Side-chain swaps in a nanobody against a BrnT family toxin

A helical leucine stood out on the BrnT family toxin from Alphaproteobacteria, because the starting nanobody gathered residues from CDR1, CDR2 and its framework around it. All structures and binding outcomes described here were model predictions, and experiments might show otherwise.

Target sequence: MDTPVDFEWDGGKAAANLAKHNVSFPFAAAVFLDPERVEFDASHDGDGEERRKAVGQIGPRLFTVVFTLRGDRVRLISARRSNRSEERRYGTC

Starting nanobody: EVQLVESGGGLVQPGGSLRLSCAASGRTSSILFMAWYRQAPGKGRELVAGILSPDNLYYADSVKGRFTISRDNAKNTLYLQMNSLRPEDTAVYYCAALLLLPPAEIRGGELFADYWGQGTLVTVSS

Predicted starting complex, target first:
């Protein structure tokens, strides 16, 4: 019996994120397909878990995903279009 | 560590079809996703299609409707069925896998490792 790694998320948070940012988590997971994606620490004091950001390209646009690791799972927390600062960090193309 | 071996490339006429295969071996239970990329002469490497889950597939706009990505998890093999091939599809096609590193192997905050195959050449020419 295999226990493969996978993406996961809370359904309520996914629905709230879609309503707020118009970005679904299944769509946003494609950020990880960008080999030029940039990743950095996004943890806050008192979070109780380590958070990371990934900035990557999906089609013609850049997206930012906040995620954490839960055992063998990559848990998506939020996703949105990247802001100007994040776009500059992704690089010059 | 994971090893990826591509096969199925070759010379084909415009409008023809090819099926690429990528066999994964090694620590395949750590594979988060697999994808196909390609690099045309003088160009950068671009994403062609990816599988993040059975229900979450990605295709570049330039290949939608012509290419189909699939994965056999029991055999750890990724496929790319390429139909209606065009001269602009000429490239070296690479299989890639993104692995989630176990905690003992995380170095400098890197949570993932990218592994690449050797590439298989697809030439579409009349």
């Amino acid at each position: 019996m295999d226990t493969p790694v996978d993406f996961e998320w809370d359904g309520g948070k996914a629905a709230a994120n879609l309503a707020k940012h118009n970005v679904s988590f299944p769509f946003a997971a494609a950020v990880f397909l960008d080999p030029e994606r940039v990743e950095f620490d996004a943890s806050h004091d008192g979070d109780g878990e380590e958070r990371r950001k990934a900035v990557g390209q999906i089609g013609p646009r850049l997206f930012t995903v906040v995620f954490t690791l839960r055992g063998d799972r990559v848990r998506l927390i939020s996703a949105r279009r990247s802001n100007r600062s994040e776009e500059r960090r992704y690089g010059t193309c | 560590e994971v090893q990826l071996v591509e096969s199925g490339g070759g010379l084909v006429q415009p409008g023809g079809s090819l099926r690429l295969s990528c066999a994964a071996s090694g620590r395949t239970s750590s594979i988060l996703f697999m994808a196909w990329y390609r690099q045309a002469p003088g160009k950068g490497r671009e994403l062609v299609a990816g599988i993040l889950s059975p229900d979450n597939l990605y295709y570049a706009d330039s290949v939608k409707g012509r290419f189909t990505i699939s994965r056999d998890n029991a055999k750890n093999t990724l496929y790319l069925q390429m139909n209606s091939l065009r001269p602009e599809d000429t490239a070296v096609y690479y299989c890639a896998a993104l692995l989630l590193l176990p905690p003992a192997e995380i170095r400098g905050g890197e949570l993932f490792a990218d592994y690449w195959g050797q590439g298989t050449l697809v030439t579409v020419s009349s």

Numbering ran sequentially along each chain, following no antibody scheme. The leucine was target Leu33, and beyond it the site spread over a loop bearing Pro35 and Arg37 and strands bearing Phe7, Arg52, Phe67 and Leu69. Each step applied a set of swaps to the best nanobody so far, called the baseline.

1. The first step combined Y58V in CDR2 with P103R and E110K in CDR3. Tyr58 lay against target Leu33, while Pro103 and Glu110 made no lasting contact. For binding to the target, the swaps were predicted to be beneficial, and they entered the baseline. Val58 still met target Leu33, so that contact needed no ring. Arg103 and Lys110 stayed clear of the target, and binder Leu100 lost target Val74. These contacts did not explain the gain.

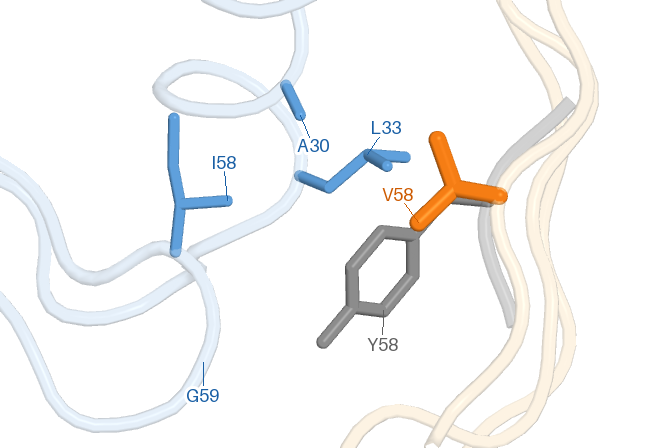
Y58V near target Ala30 and Leu33, with the old side chain gray, the new one orange and target residues blue. Each close-up shows one of several predicted models, with close polar atoms joined by dashes; only those that persist from model to model count as bonds in the text.

2. Next came L52G in CDR2 with L100I and F112R in CDR3. Leu52 covered target Phe7, Ala29, Ala30 and Leu33; Leu100 met target Val5, Leu69 and Asp72; and Phe112 sat against target Phe32, Glu39, Phe67 and Val74. With these swaps, binding was expected to be far poorer, and the baseline stood. No reliable complex emerged. Stripping a side chain from one hydrophobic patch and putting a charge into another were both plausible causes.

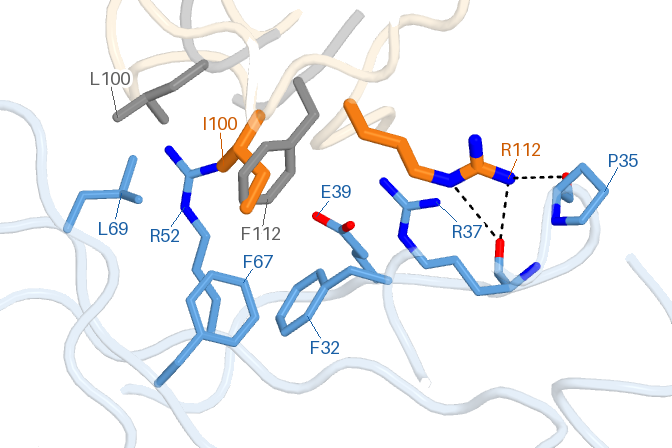
F112R and L100I near target Phe32, Glu39, Phe67 and Leu69.

3. L32N in CDR1 accompanied G109A and D114G in CDR3. Leu32 rested on target Val5, Asp6, Phe7 and Val74, the Gly109 backbone hydrogen-bonded to target Arg52, and Asp114 formed a salt bridge with target Arg37. The computed effect was reduced engagement, so the swaps were dropped. The nanobody shifted, and its Tyr37 lost a hydrogen bond to the target Leu33 backbone. Asn32 bonded to the target Val5 backbone but gave up Phe7 and Val74, while Ala109 kept its bond. Lost nonpolar packing and the missing salt bridge may both have contributed.

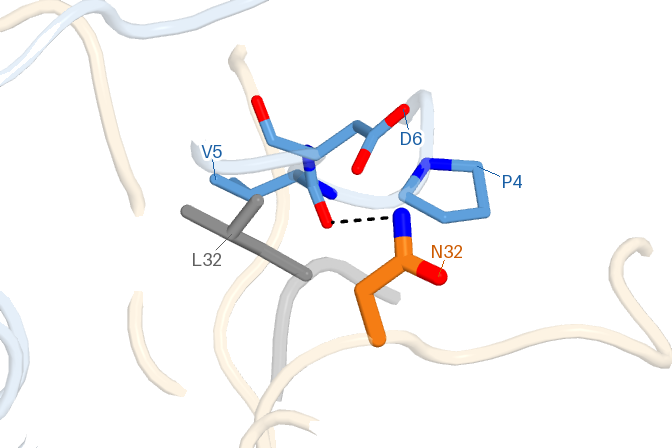
L32N near target Val5 and Asp6, with the old binder laid onto the new pose.

4. L100R and D114F replaced the leucine beside target Val5, Leu69 and Asp72 and the aspartate paired with target Arg37. This variant was expected to bind more weakly than the baseline and was set aside. Arg100 bonded to the target Gly71 backbone and paired with Asp72, and Phe114 lay on target Leu33, Asp34 and Pro35. However, the leucine's packing disappeared and binder Lys110 approached the like charge of target Arg37, which may have offset the new contacts.

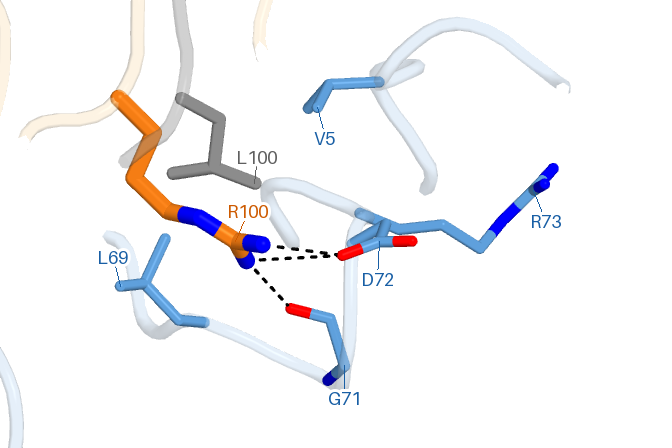
L100R near target Val5, Leu69, Gly71 and Asp72.

5. L100N and D114F altered the same contacts, around target Leu69 and Arg37. Modelled binding deteriorated sharply, and the baseline was kept. Asn100 only grazed target Leu69, Phe114 met target Leu33 and Pro35, and the nanobody moved, loosening the packing of its Leu32 and Leu111. Only position 100 differed from step 4, which suggested that a short polar side chain served there less well than a long one.

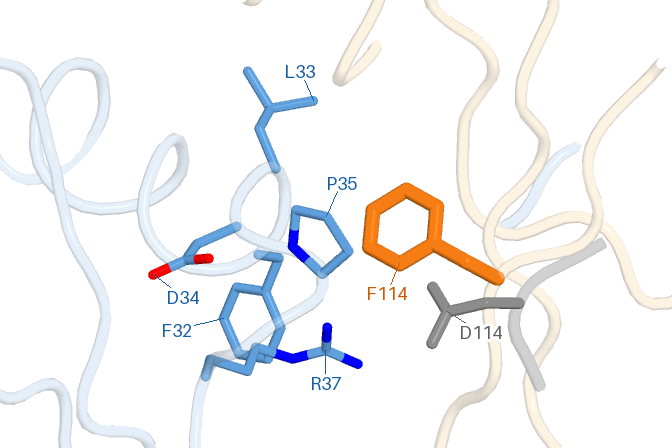
D114F near target Leu33, Pro35 and Arg37.

6. F33V in CDR1 was paired with L100R. Phe33 touched target Phe32 and Leu33, and Leu100 touched target Val5, Leu69 and Asp72. For predicted binding the pair was beneficial, and it was carried forward. Val33 met target Phe7 and Leu33. Arg100 now lay along target Val5 and Leu69 while bonding to the Gly71 backbone, as suits a side chain with a nonpolar stem and a polar tip. The smaller valine may have eased the fit, but neither swap was tested alone.

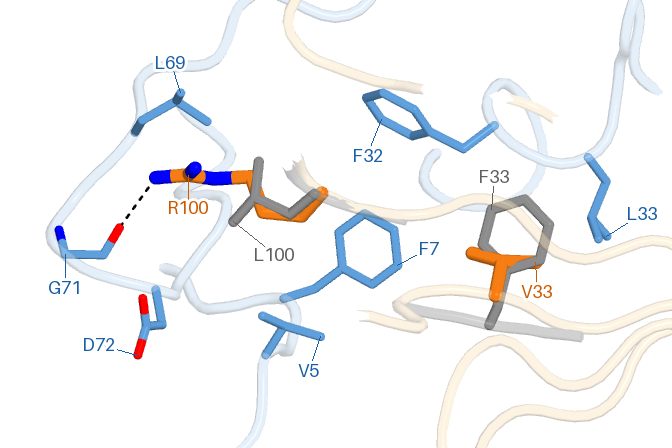
L100R and F33V near target Val5, Phe7, Leu33, Leu69 and Gly71.

7. N56W in CDR2 came with L98E in CDR3. Asn56 touched target Pro26 and hydrogen-bonded to its backbone, and Leu98 leaned on target Phe32 and Arg37. With both swaps made, predicted binding was much poorer, and neither was kept. The nanobody could not be placed with confidence. Tryptophan may have been too bulky for the asparagine's site, or glutamate too costly to bury beside a phenylalanine.

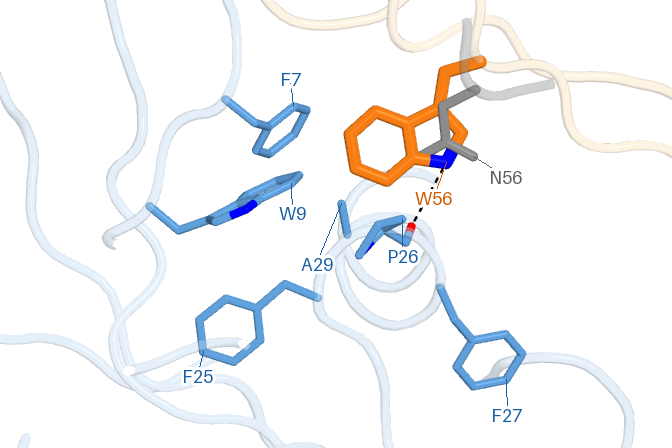
N56W near target Trp9, Pro26 and Ala29.

8. S29D in CDR1 joined N56V and, in CDR3, I106M. Ser29 and Ile106 merely brushed target Val5 and Leu69, respectively, while Asn56 bonded to target Pro26. Computed engagement was greatly reduced relative to the baseline, which stayed. Asp29 and Met106 remained marginal, and Val56 touched target Pro26 without the hydrogen bond. That loss was the most visible candidate cause, although the other swaps could not be cleared.

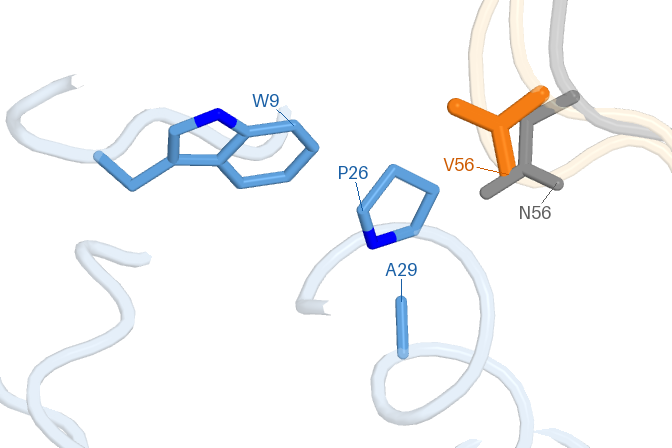
N56V near target Trp9, Pro26 and Ala29.

9. V33W and R100Q were combined with L111H in CDR3. Val33 met target Phe7 and Leu33, Arg100 spanned target Val5, Leu69 and Gly71, and Leu111 nestled against target Arg52, Phe67 and Leu69. The variant was expected to bind far more weakly and was discarded. No dependable arrangement was found. Crowding by tryptophan, or polar histidine in a largely nonpolar site, could have been responsible.

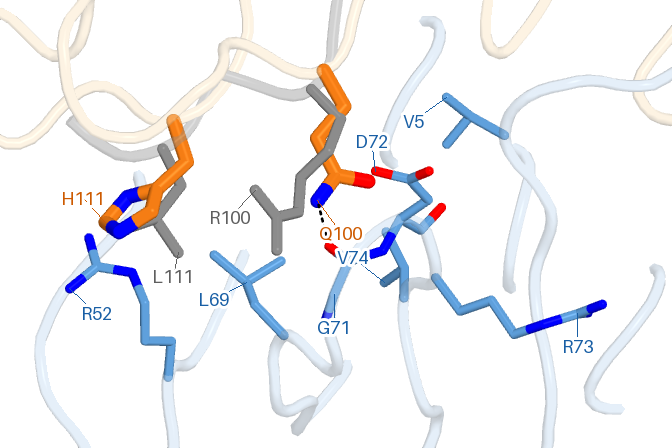
R100Q and L111H near target Val5, Arg52, Leu69 and Gly71.

10. This step made S29G, S53T in CDR2, and G109A. The serines skimmed target Val5 and Asp6, respectively, and the Gly109 backbone bonded to target Arg52. Predicted binding deteriorated, leaving the baseline unchanged. Gly29 bonded to target Asp2, Thr53 stayed peripheral, Ala109 met target Phe40, and binder Leu111 gained a backbone bond to target Glu39. The bonds to target Arg52 and Gly71 vanished, perhaps outweighing these additions.

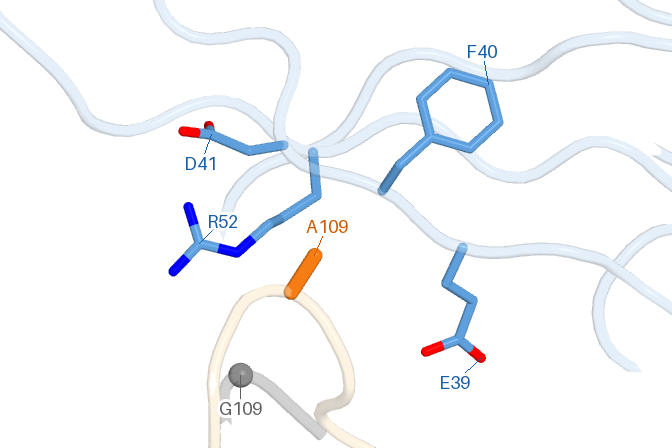
G109A near target Glu39, Phe40 and Arg52.

11. S30L in CDR1 accompanied A113Q and D114F in CDR3. Ser30 scarcely reached target Val5, Ala113 had no stable partner, and Asp114 paired with target Arg37. For binding, the set was computed to be beneficial, and it joined the baseline. Leu30 and Gln113 added no contacts, whereas Phe114 traded the salt bridge for packing on target Leu33, Asp34 and Pro35. The ring plausibly helped, though steps 4 and 5 showed that it did not ensure a gain.

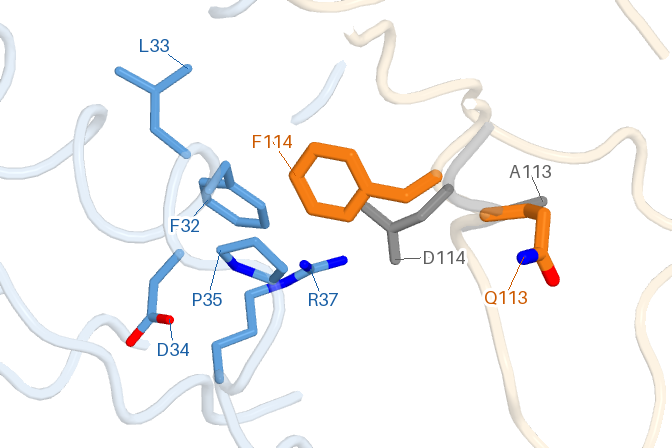
D114F and A113Q near target Leu33, Asp34, Pro35 and Arg37.

12. L32I and L111K replaced the leucine on target Val5, Asp6, Phe7 and Val74 and the one on target Arg52, Phe67 and Leu69. With these swaps, binding was expected to be poorer, so both leucines stayed. Ile32 retained only target Asp6, suggesting that shape mattered as well as hydrophobicity. Lys111 formed a salt bridge with target Glu50, but it left Phe67 and sat near the positive Arg52, probably a poor exchange.

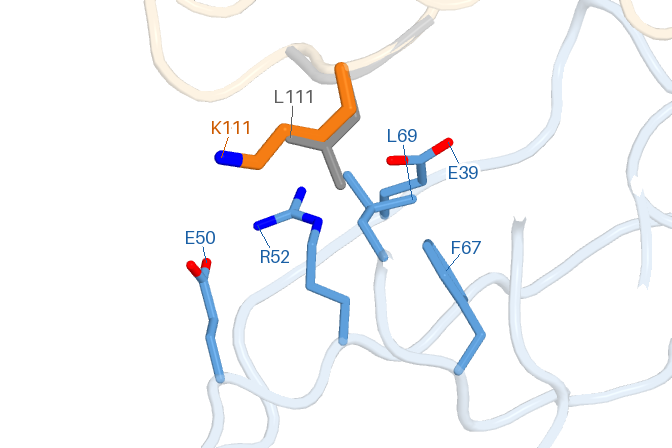
L111K near target Glu50, Arg52, Phe67 and Leu69.

13. N56H, G109N and L111M changed the residues bonded to target Pro26 and Arg52, along with the leucine reaching target Phe67. The modelled effect was reduced engagement, and the baseline held. His56 preserved the bond to target Pro26, and Asn109 added bonding and packing with target Arg52. Met111 kept target Arg52 and Leu69 but lost Phe67, as lysine had, hinting that this aromatic contact mattered.

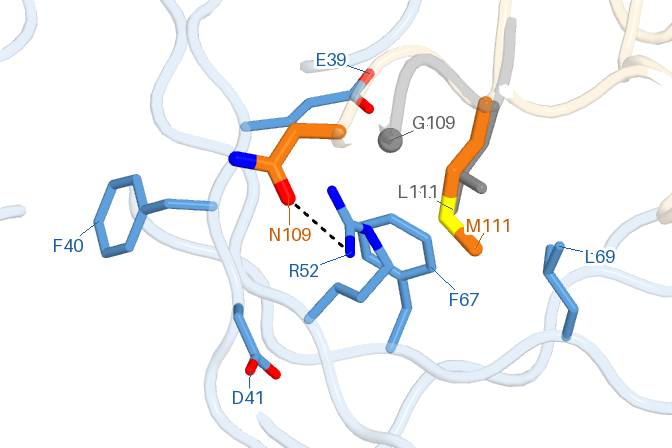
L111M and G109N near target Arg52, Phe67 and Leu69.

14. S29F was tried with R100Q. Ser29 by now rested on target Asp2, and Arg100 engaged target Val5, Leu69 and Gly71. Expected binding was on par with that of the baseline, which was retained. Phe29 touched target Asp2 and made a backbone bond with Val5. Gln100 lost target Leu69 but kept Val5 and the Gly71 bond, so a positive charge seemed unnecessary there.

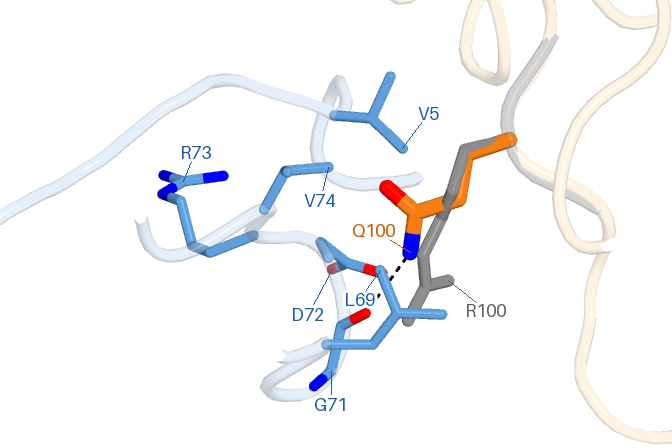
R100Q near target Val5, Leu69 and Gly71.

15. S29G, L30Y and N56P followed. Ser29 touched target Asp2, Leu30 grazed target Val5, and Asn56 bonded to target Pro26. Computed binding deteriorated, and the swaps were abandoned. Gly29 and Tyr30 made only glancing contacts. Pro56, unable to donate a hydrogen bond, came away from the target, and binder Leu52 lost target Ala30, pointing to a disturbed CDR2 as a possible cause.

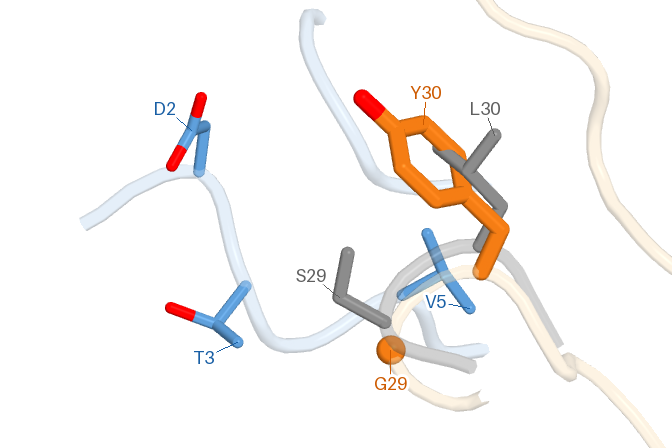
S29G and L30Y near target Asp2, Thr3 and Val5.

16. L32D and R100N replaced the leucine on target Val5, Asp6, Phe7 and Val74 and the arginine reaching target Leu69 and Gly71. For binding, the pair was predicted to be highly detrimental, and it was rejected. No trustworthy complex resulted. Aspartate probably suited neither the nonpolar patch nor the nearby charge of target Asp6, and asparagine may again have been too short.

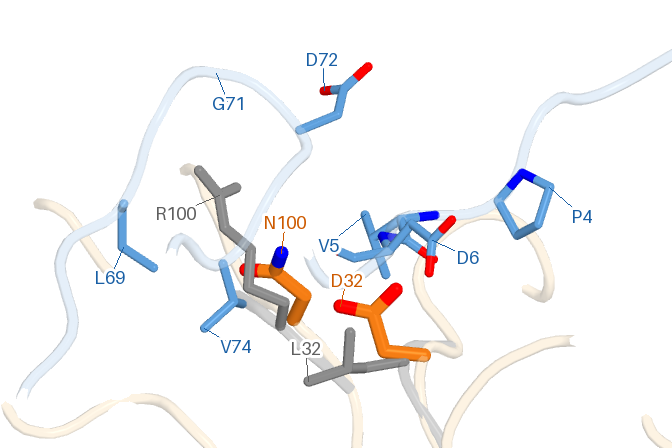
L32D and R100N near target Val5, Asp6 and Leu69, with the variant laid onto the earlier design's pose.

17. R100L, P102S and F114D all fell in CDR3. Arg100 engaged target Val5, Leu69 and Gly71, Pro102 had no persistent contact, and Phe114 covered target Leu33, Asp34 and Pro35. With these swaps, predicted binding was comparable, and the baseline remained. Leu100 packed against target Val5, Leu69 and Val74, Ser102 stayed clear, and Asp114 regained its salt bridge with target Arg37. The two sets of contacts appeared about equally useful, a caution against crediting the earlier gains to Arg100 or Phe114 alone.

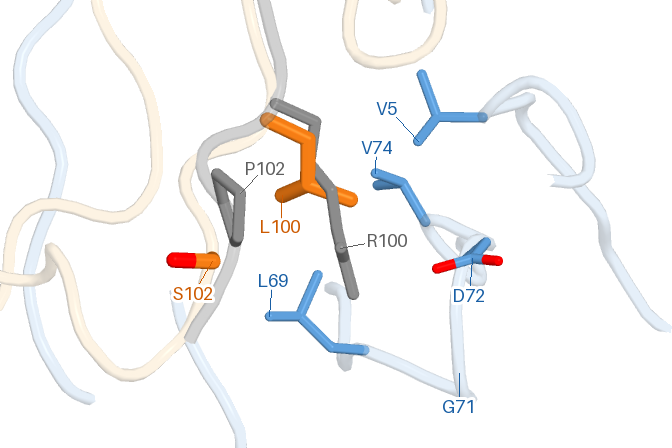
R100L and P102S near target Val5, Leu69 and Val74.

The best design was therefore that of step 11, carrying S30L, F33V, Y58V, L100R, P103R, E110K, A113Q and D114F. Its interface was modelled with confidence, and its predicted binding was far better than the starting nanobody's.

Final nanobody: EVQLVESGGGLVQPGGSLRLSCAASGRTSLILVMAWYRQAPGKGRELVAGILSPDNLVYADSVKGRFTISRDNAKNTLYLQMNSLRPEDTAVYYCAALLRLPRAEIRGGKLFQFYWGQGTLVTVSS

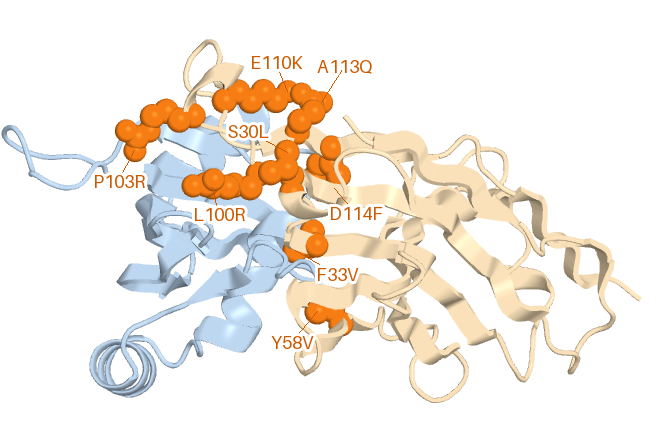
The whole final complex, with the target pale blue, the binder pale orange and side chains that differ from the start as orange spheres.

Overall, the predictions favored a binder that covered this target's nonpolar surface with well-fitted hydrophobic side chains. Binder Leu32 lay on target Val5 and Phe7, binder Leu98, Leu111 and Phe112 covered the region of target Phe32, Phe67 and Leu69, and binder Val33, Leu47, Leu52 and Val58 surrounded target Leu33. Hydrogen bonds from binder Tyr37, Asn56 and Gly109 to target Leu33, Pro26 and Arg52, respectively, completed the interface. Binder position 100 accepted leucine, arginine or glutamine, each able to reach target Val5, and position 114 accepted either phenylalanine or aspartate.

Because the swaps came in groups, the warnings were also inferences. The predictions disfavored designs with charged or polar residues at binder positions 32, 98, 111 and 112, glycine at 52, tryptophan at 33, asparagine at 100, or replacements for Asn56 and Gly109. Even close substitutes for Leu32 and Leu111 shed contacts, and a new salt bridge or hydrogen bond was no assurance of better predicted binding when packing was lost.